User: The target is MORN repeat-containing protein 2: MMEEGIAKAGETSEVLQISFVFPNGDTYDGECSRSSTGAIERSGMGVNRGPKGMTYTGSWKKDRMHGLGKLEHPSGAMYEGEFIGNKFHGRGTYTFPDGTQYVGNFIENKMIGEGEYVDANKLQWKGSFHHKAAPGLKLRLKM

The starting nanobody, numbered sequentially along its chain, is: QVQLQESGGGLVQAGGSLRLSCAASGNIDSIYLMGWYRQAPGKEREFVAAILGSRYTRYADSVKGRFTISRDNAKNTVYLQMNSLKPEDTAVYYCASANRKYWGQGTQVTVSS

Backbone model:
């Protein structure tokens, strides 16, 4: 377990910087803070690597992916953009394993609203995206 | 190891513009999310702007609409275009990597009234 004595809680100019291996095998290199109960939480900027090759590079809040970030899967799938509470939420780009991309808006991991599909030849196809209303464009997020 | 080097600071009159550069070298994952921070005399370091890859940006409220962060796709160089500068923007400006483990040496920006 990480120790609280590295940086003082309550000082806004001090950033706790840690490298840590969690019980589930995740590794984290980045900023953290302590909760009111003394637990260490990922907070600020950091890189988290899972034992199966998932990698998140970006901002954290209260131990959750939050703000700008990039989440990569070993299959080649990737999301870069905005996160809220560990979910794709806001503007972002999802790259499929074959290199095609969706560029647009996300709400709770789902492609919603106006966006672009970028095909293997880098041609852009614009449209309205609803995960239920566009069956041929179903989002297969493996995260 | 990541090395970061800021440049482009200087003295400018209020209302003027400056463009800062941050040349980065090292591990690509460590510099994919880059940020600019600043520290005025007697104050704590504060967030200014961040860029993820080359497309997604975030700004402190105090600089929105005046500052623009960007990145050259072919280089590991991040820019901060600062327009409509005010005396309160006077500070040492630093670029930093995603986990804020790596910082440049800083570049002084001084805005005279």
């Amino acid at each position: 377990m990480m120790e609280e004595g590295i940086a003082k809680a309550g000082e806004t100019s001090e950033v706790l910087q840690i490298s840590f291996v969690f019980p589930n095998g995740d590794t984290y290199d980045g900023e953290c803070s302590r909760s009111s109960t003394g637990a260490i939480e990922r907070s600020g900027m950091g890189v988290n690597r899972g034992p199966k090759g998932m990698t998140y590079t970006g901002s954290w809040k209260k131990d959750r992916m939050h703000g700008l970030g990039k989440l990569e899967h070993p299959s080649g799938a990737m999301y870069e953009g905005e996160f809220i509470g560990n979910k794709f939420h806001g503007r972002g780009t999802y790259t499929f394993p074959d290199g095609t991309q969706y560029v647009g808006n996300f709400i709770e991991n789902k492609m919603i609203g106006e966006g672009e599909y970028v095909d293997a030849n880098k041609l852009q196809w614009k449209g309205s995206f609803h995960h239920k209303a566009a069956p041929g464009l179903k989002l297969r997020l493996k995260m | 190891q990541v090395q970061l080097q800021e440049s482009g600071g200087g003295l400018v009159q209020a209302g003027g513009s400056l463009r800062l550069s941050c040349a980065a070298s090292g591990n690509i994952d460590s510099i994919y999310l880059m940020g600019w921070y600043r520290q005025a005399p007697g104050k704590e370091r504060e967030f200014v702007a961040a860029i993820l890859g080359s497309r997604y940006t975030r700004y402190a409220d105090s600089v929105k609409g005046r500052f623009t962060i960007s990145r050259d796709n072919a280089k590991n160089t991040v820019y901060l275009q600062m327009n409509s500068l005010k005396p309160e923007d006077t500070a040492v400006y630093y670029c930093a990597s995603a986990n804020r483990k790596y910082w440049g040496q800083g570049t002084q920006v001084t805005v005279s009234s």

Reply: All structures and binding changes here are computed predictions, not measurements.

User: The binder's L52, in CDR2, packs against target L68, G69, E80 and G81. Is L52K predicted to bind worse than the starting design, our first reference?

Reply: Yes, far worse, with no reliable pose. Leucine covers a strand surface left open by two glycines. Burying a charged lysine there is probably costly, even with target E80 nearby.

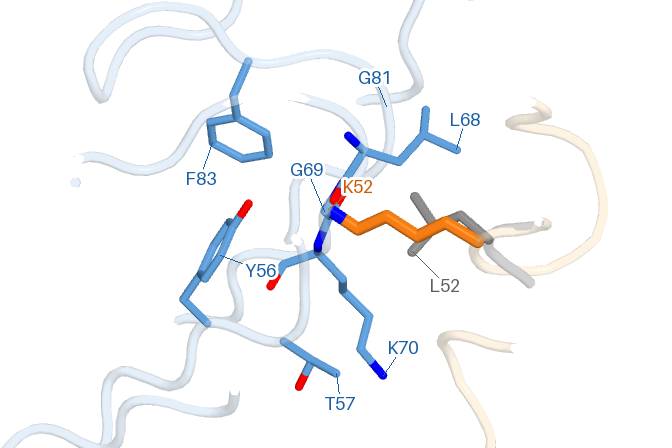
L52K laid onto the reference pose near target L68, G69 and G81, with the old side chain gray, the new one orange and target residues blue. Dashes in these pictures mark polar contacts in a single prediction; the text goes by what most predictions agree on, which may be fewer bonds.

User: K101, in CDR3, forms a salt bridge with target D29. What is the predicted binding consequence of K101R?

Reply: None. Arginine keeps the bridge and adds a hydrogen bond to target S19, which may be too exposed to water to count for much. The reference keeps lysine.

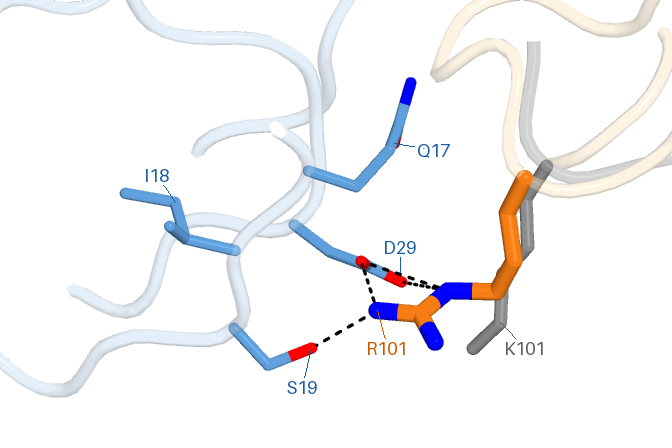
K101R beside target S19 and D29.

User: In CDR1, Y32 rests on target K70 and hydrogen-bonds to E80, while L33 packs against target M45, G58 and L68. What does Y32L+L33F do to predicted affinity?

Reply: It lowers it sharply, and no dependable pose emerges. Leucine cannot supply tyrosine's hydrogen bond, and phenylalanine may crowd the space at 33. Either could be responsible.

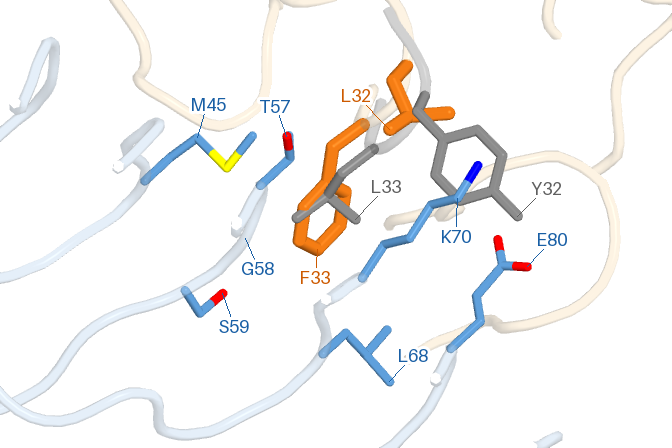
Y32L+L33F among target M45, L68, K70 and E80.

User: The binder's D29, in CDR1, sits near the like charge of target E72. Its Y56, in CDR2, lies against target E80, G81, R91 and G92, hydrogen-bonding to T93 and the backbone of G92 and T93. How does D29N+Y56R affect the computed favourability of binding?

Reply: It drops steeply, leaving the pose uncertain. Asparagine removes a possible repulsion, but arginine gives up the ring and brings positive charge near target R91. The two effects can't be separated.

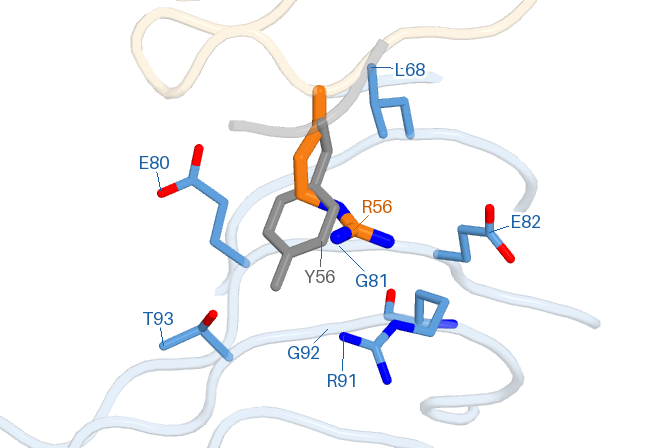
Y56R, from D29N+Y56R, near target E80, R91, G92 and T93.

User: The binder's L52 and Y56 both touch target E80 and G81. What is the modelled impact of L52A+Y56M on the bound state?

Reply: It is strongly destabilised, with no convincing pose. Both replacements are hydrophobic, but alanine is short and methionine lacks the ring and hydroxyl. Packing and hydrogen bonds are probably lost together.

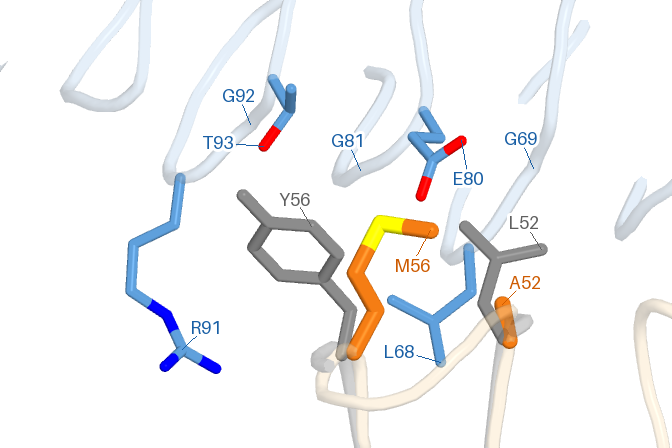
L52A+Y56M laid onto the reference pose by target L68, E80, G81 and T93.

User: Back to the binder's D29, next to target E72. Is binding expected to get worse or better with D29Y?

Reply: Much worse, most likely, and the binder cannot be placed reliably. Removing the like charge is evidently not enough. The contacts don't explain the loss, though tyrosine might disturb the shape of CDR1.

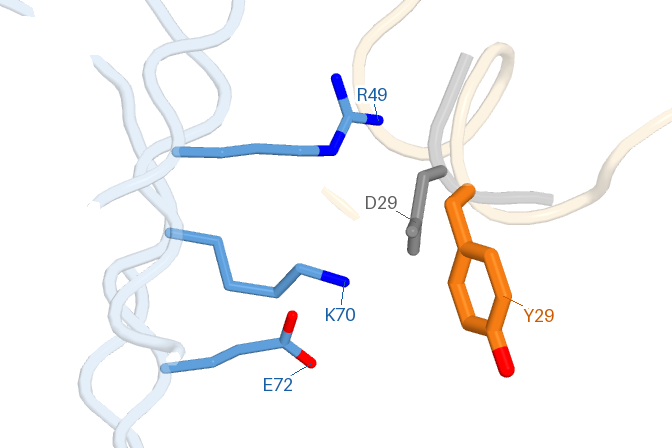
D29Y laid onto the reference pose near target R49, K70 and E72.

User: M34, in CDR1, has no lasting target contact, and R58, in CDR2, leans on target L68. Is M34I+R58Q predicted to bind worse than the reference?

Reply: No, better, and it becomes the reference. Q58 keeps the packing and adds a hydrogen bond to the backbone of target L68, while I34 still makes no steady contact. The binder's L33 gains packing on target T57 and its Y56 on T93, and its N99 trades a hydrogen bond to target D29 for packing. The neutral amide may suit this strand, but isoleucine could also help from inside the fold.

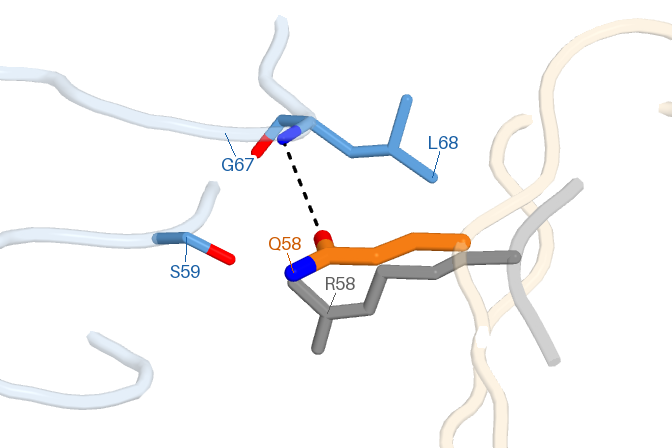
R58Q, from M34I+R58Q, beside target S59, G67 and L68.

User: The binder's Y56 now also touches target L68 and keeps its hydrogen bonds to G92 and T93. K101 still pairs with target D29. What is the predicted consequence of Y56E+K101N?

Reply: Decline. It is a large one, with no trustworthy pose. Glutamate replaces a well-packed ring with negative charge near target E80, and asparagine cannot form the salt bridge. Either may contribute.

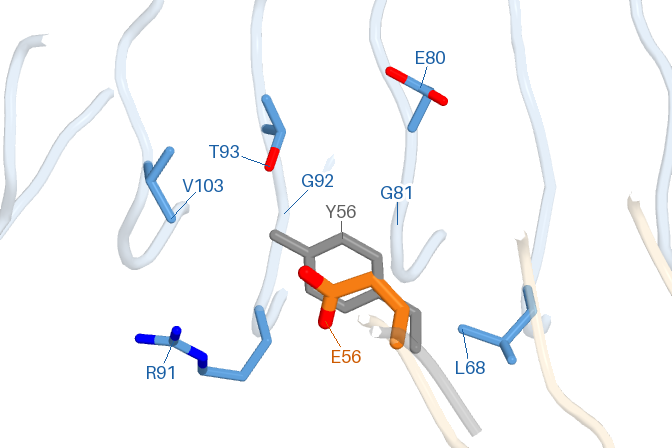
Y56E, from Y56E+K101N, near target E80, R91, G92 and T93.

User: L52 packs against target L68, G69, K70 and E80, and its CDR2 neighbour R55 hydrogen-bonds to target T93. What does L52W+R55P do to predicted affinity?

Reply: It lowers it greatly, and no clear pose forms. Tryptophan may be too large for leucine's space, and proline may distort the turn leading into the binder's Y56.

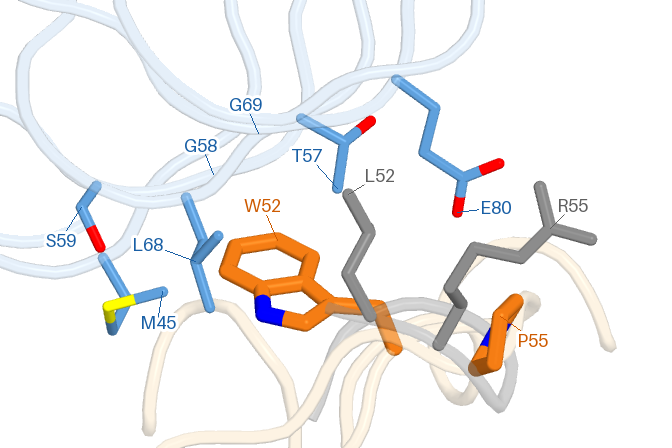
L52W+R55P near target L68, G69 and E80.

User: L33 now lies against target M45, T57 and G58, and the binder's Y56 spans target G81 and R91 through T93. How does L33I+Y56H affect the computed favourability of binding?

Reply: It falls a long way, with the pose unresolved. Both mutations look mild, but isoleucine branches closer to the backbone, and histidine may not reach the partners of tyrosine's hydroxyl. Shape probably matters at one or both positions.

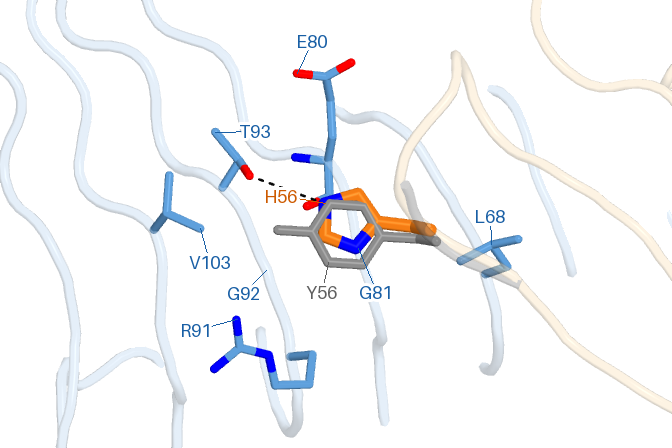
Y56H, from L33I+Y56H, near target G81, R91, G92 and T93.

User: Take L52 again, against target L68, G69, K70 and E80. What is the modelled impact of L52F alone on the bound state?

Reply: It is severely destabilised, with no credible pose. Since both lysine and phenylalanine fail as single mutations, the site seems to need leucine's size and shape as well as its hydrophobicity.

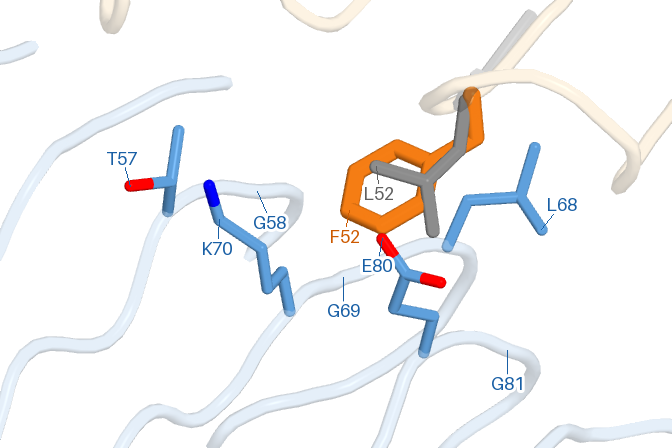
L52F among target L68, G69, K70 and E80.

User: A98, in CDR3, only grazes target M45, G46 and T57. Is binding expected to get worse or better with A98P?

Reply: Better, most likely, so this is the new reference. Proline packs against all three, and the pose shifts. Framework R45 reaches target V15, framework W103 reaches target E31, and L33 trades target T57 for L68. The binder's Y56 loses contact with target E80, and Q58 loses its bond to the target backbone. The ring probably fills the shallow space over target G46 and may stiffen CDR3.

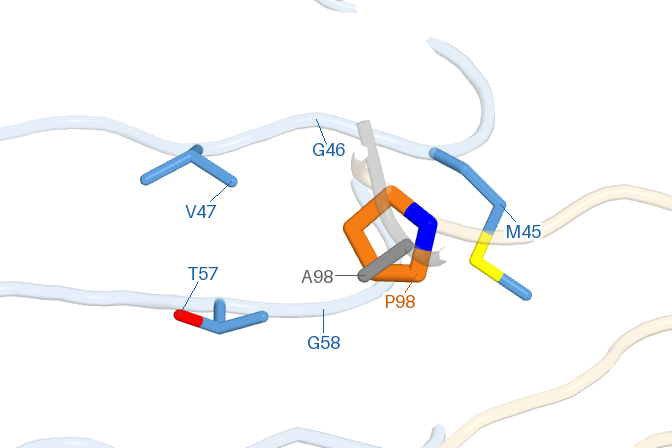
A98P against target M45, G46 and T57.

User: R55 hydrogen-bonds to target T93 and touches V103. R100, in CDR3, now makes a backbone hydrogen bond to target Q17. Is R55T+R100Q predicted to bind worse than the reference?

Reply: No, about the same, and the reference stands. T55 has no steady contact, while Q100 keeps the backbone bond. Neither arginine side chain appears essential in this pose.

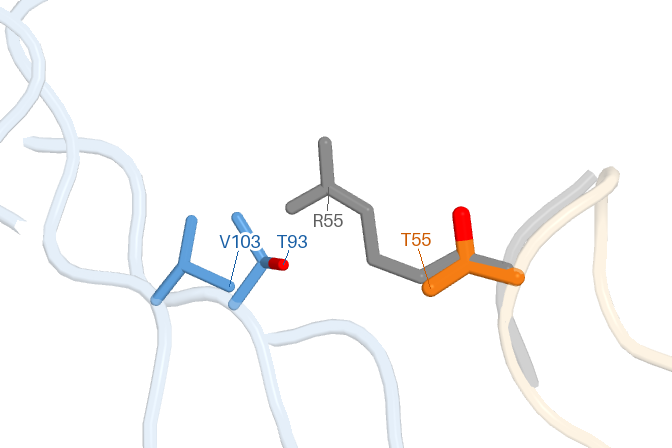
R55T, from R55T+R100Q, near target T93 and V103.

User: G35, in CDR1, barely reaches target M45, and K101 now just brushes target Q17. What is the predicted consequence of G35N+K101Q?

Reply: Improvement. Both mutations join the reference. N35 packs against target M45 and hydrogen-bonds to S59, while Q101 makes no lasting contact. The binder's Y56 gains packing on target L68, and R55 loses its bond to target T93. Asparagine plausibly fills a gap left by glycine, though its share isn't isolated.

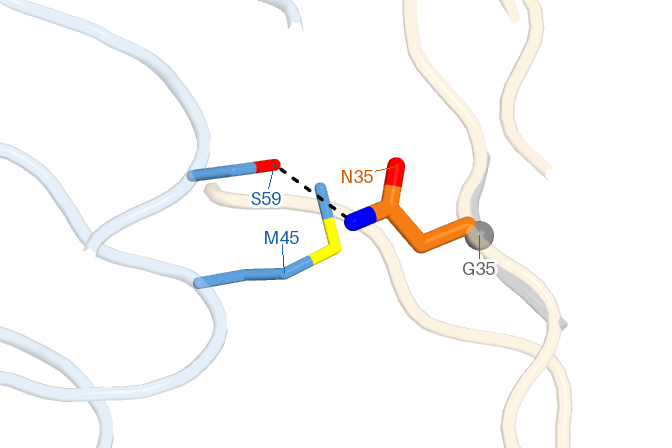
G35N, from G35N+K101Q, beside target M45 and S59.

User: N35 contacts target M45 and S59, and Q58 now packs against target G67 and L68 and hydrogen-bonds to E82. What does restoring the original residues with N35G+Q58R do to predicted affinity?

Reply: It lowers it, so the reference holds. G35 hardly touches target M45, and R58 keeps the packing, but the bonds to target S59 and E82 are gone. R55 regains target T93 while losing V103, and P98 picks up target G58, without making up the difference. This suggests that at least one of the two amides matters.

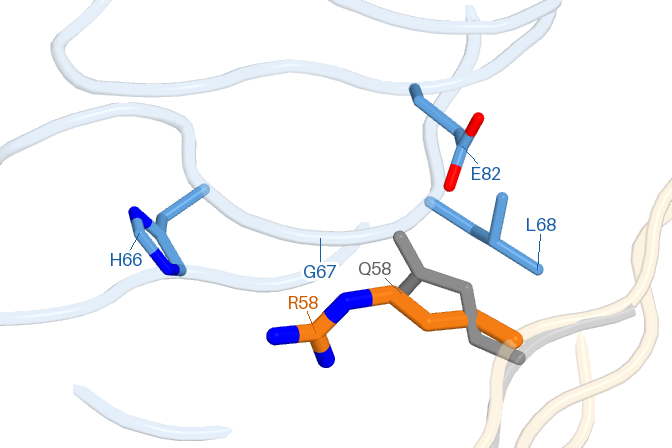
Q58R, from N35G+Q58R, near target G67, L68 and E82.

User: In CDR2, I51 makes only glancing contact with target L68, and R55 rests on target V103. How does I51D+R55Y affect the computed favourability of binding?

Reply: It goes far down, with no reliable pose. Such light contacts don't explain it. Position 51 usually faces a nanobody's core, where aspartate could unsettle CDR2, but the tyrosine may also contribute.

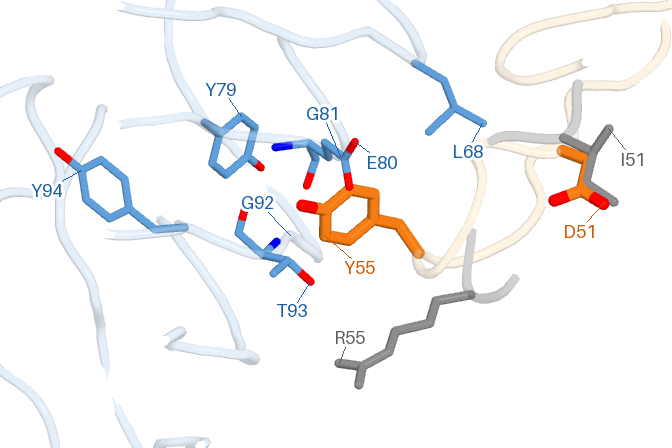
I51D+R55Y laid onto the reference pose near target L68, E80 and T93.

User: L33 packs against target M45, G58 and L68, and L52 against target L68, G69, E80 and G81. What is the modelled impact of L33I+L52N on the bound state?

Reply: It is heavily destabilised, with no dependable pose. The two leucines flank target L68, and reshaping one while making the other polar probably spoils that packing.

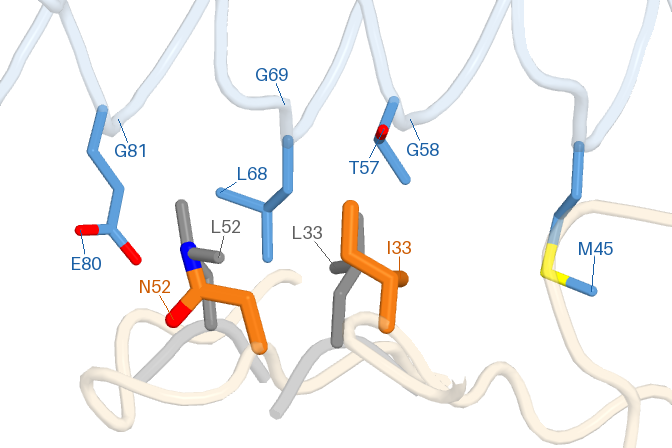
L33I+L52N around target M45, L68, G69 and E80.

User: Which design comes out best, and what does this target want?

Reply: The best carries M34I+G35N+R58Q+A98P+K101Q. It is predicted to bind far better than the start, with a confidently modelled interface: QVQLQESGGGLVQAGGSLRLSCAASGNIDSIYLINWYRQAPGKEREFVAAILGSRYTQYADSVKGRFTISRDNAKNTVYLQMNSLKPEDTAVYYCASPNRQYWGQGTQVTVSS

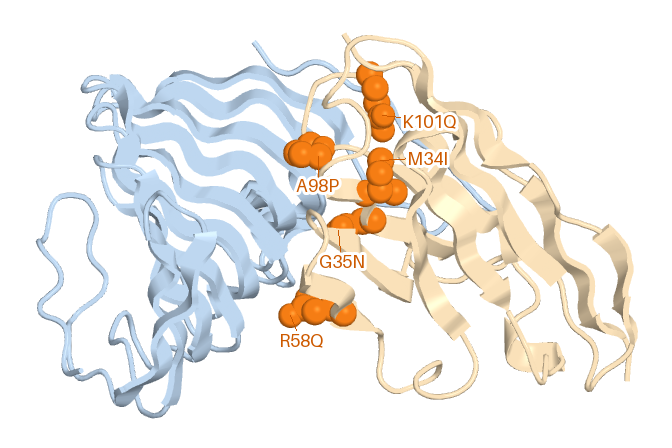
The final complex, with the target pale blue, the binder pale orange and side chains that differ from the start as orange spheres.

The predictions favor close-fitting, uncharged side chains on the target's glycine-rich strands. On the binder, that means leucine at 52 over target L68, G69 and G81, and tyrosine at 56, hydrogen-bonded to target G92 and T93. Leucine at 33 bridges target M45 and L68. The evidence is firmest for 52, since 33 and 56 change only in double mutants.

Around target M45, they favor proline at binder position 98, supported by framework Y37 and by A96. Amides at 35 and 58 offer hydrogen bonds to target S59 and E82, though neither is tested alone. At the edge, framework R45 and W103 cover target V15, and R45 pairs with target E31.

Binder positions 55, 100 and 101 tolerate some polar replacements. The predictions disfavor charge or aromatic bulk at 52 and tyrosine at 29, and every mutant that replaces L33 or Y56, or puts charge at 51, fares far worse.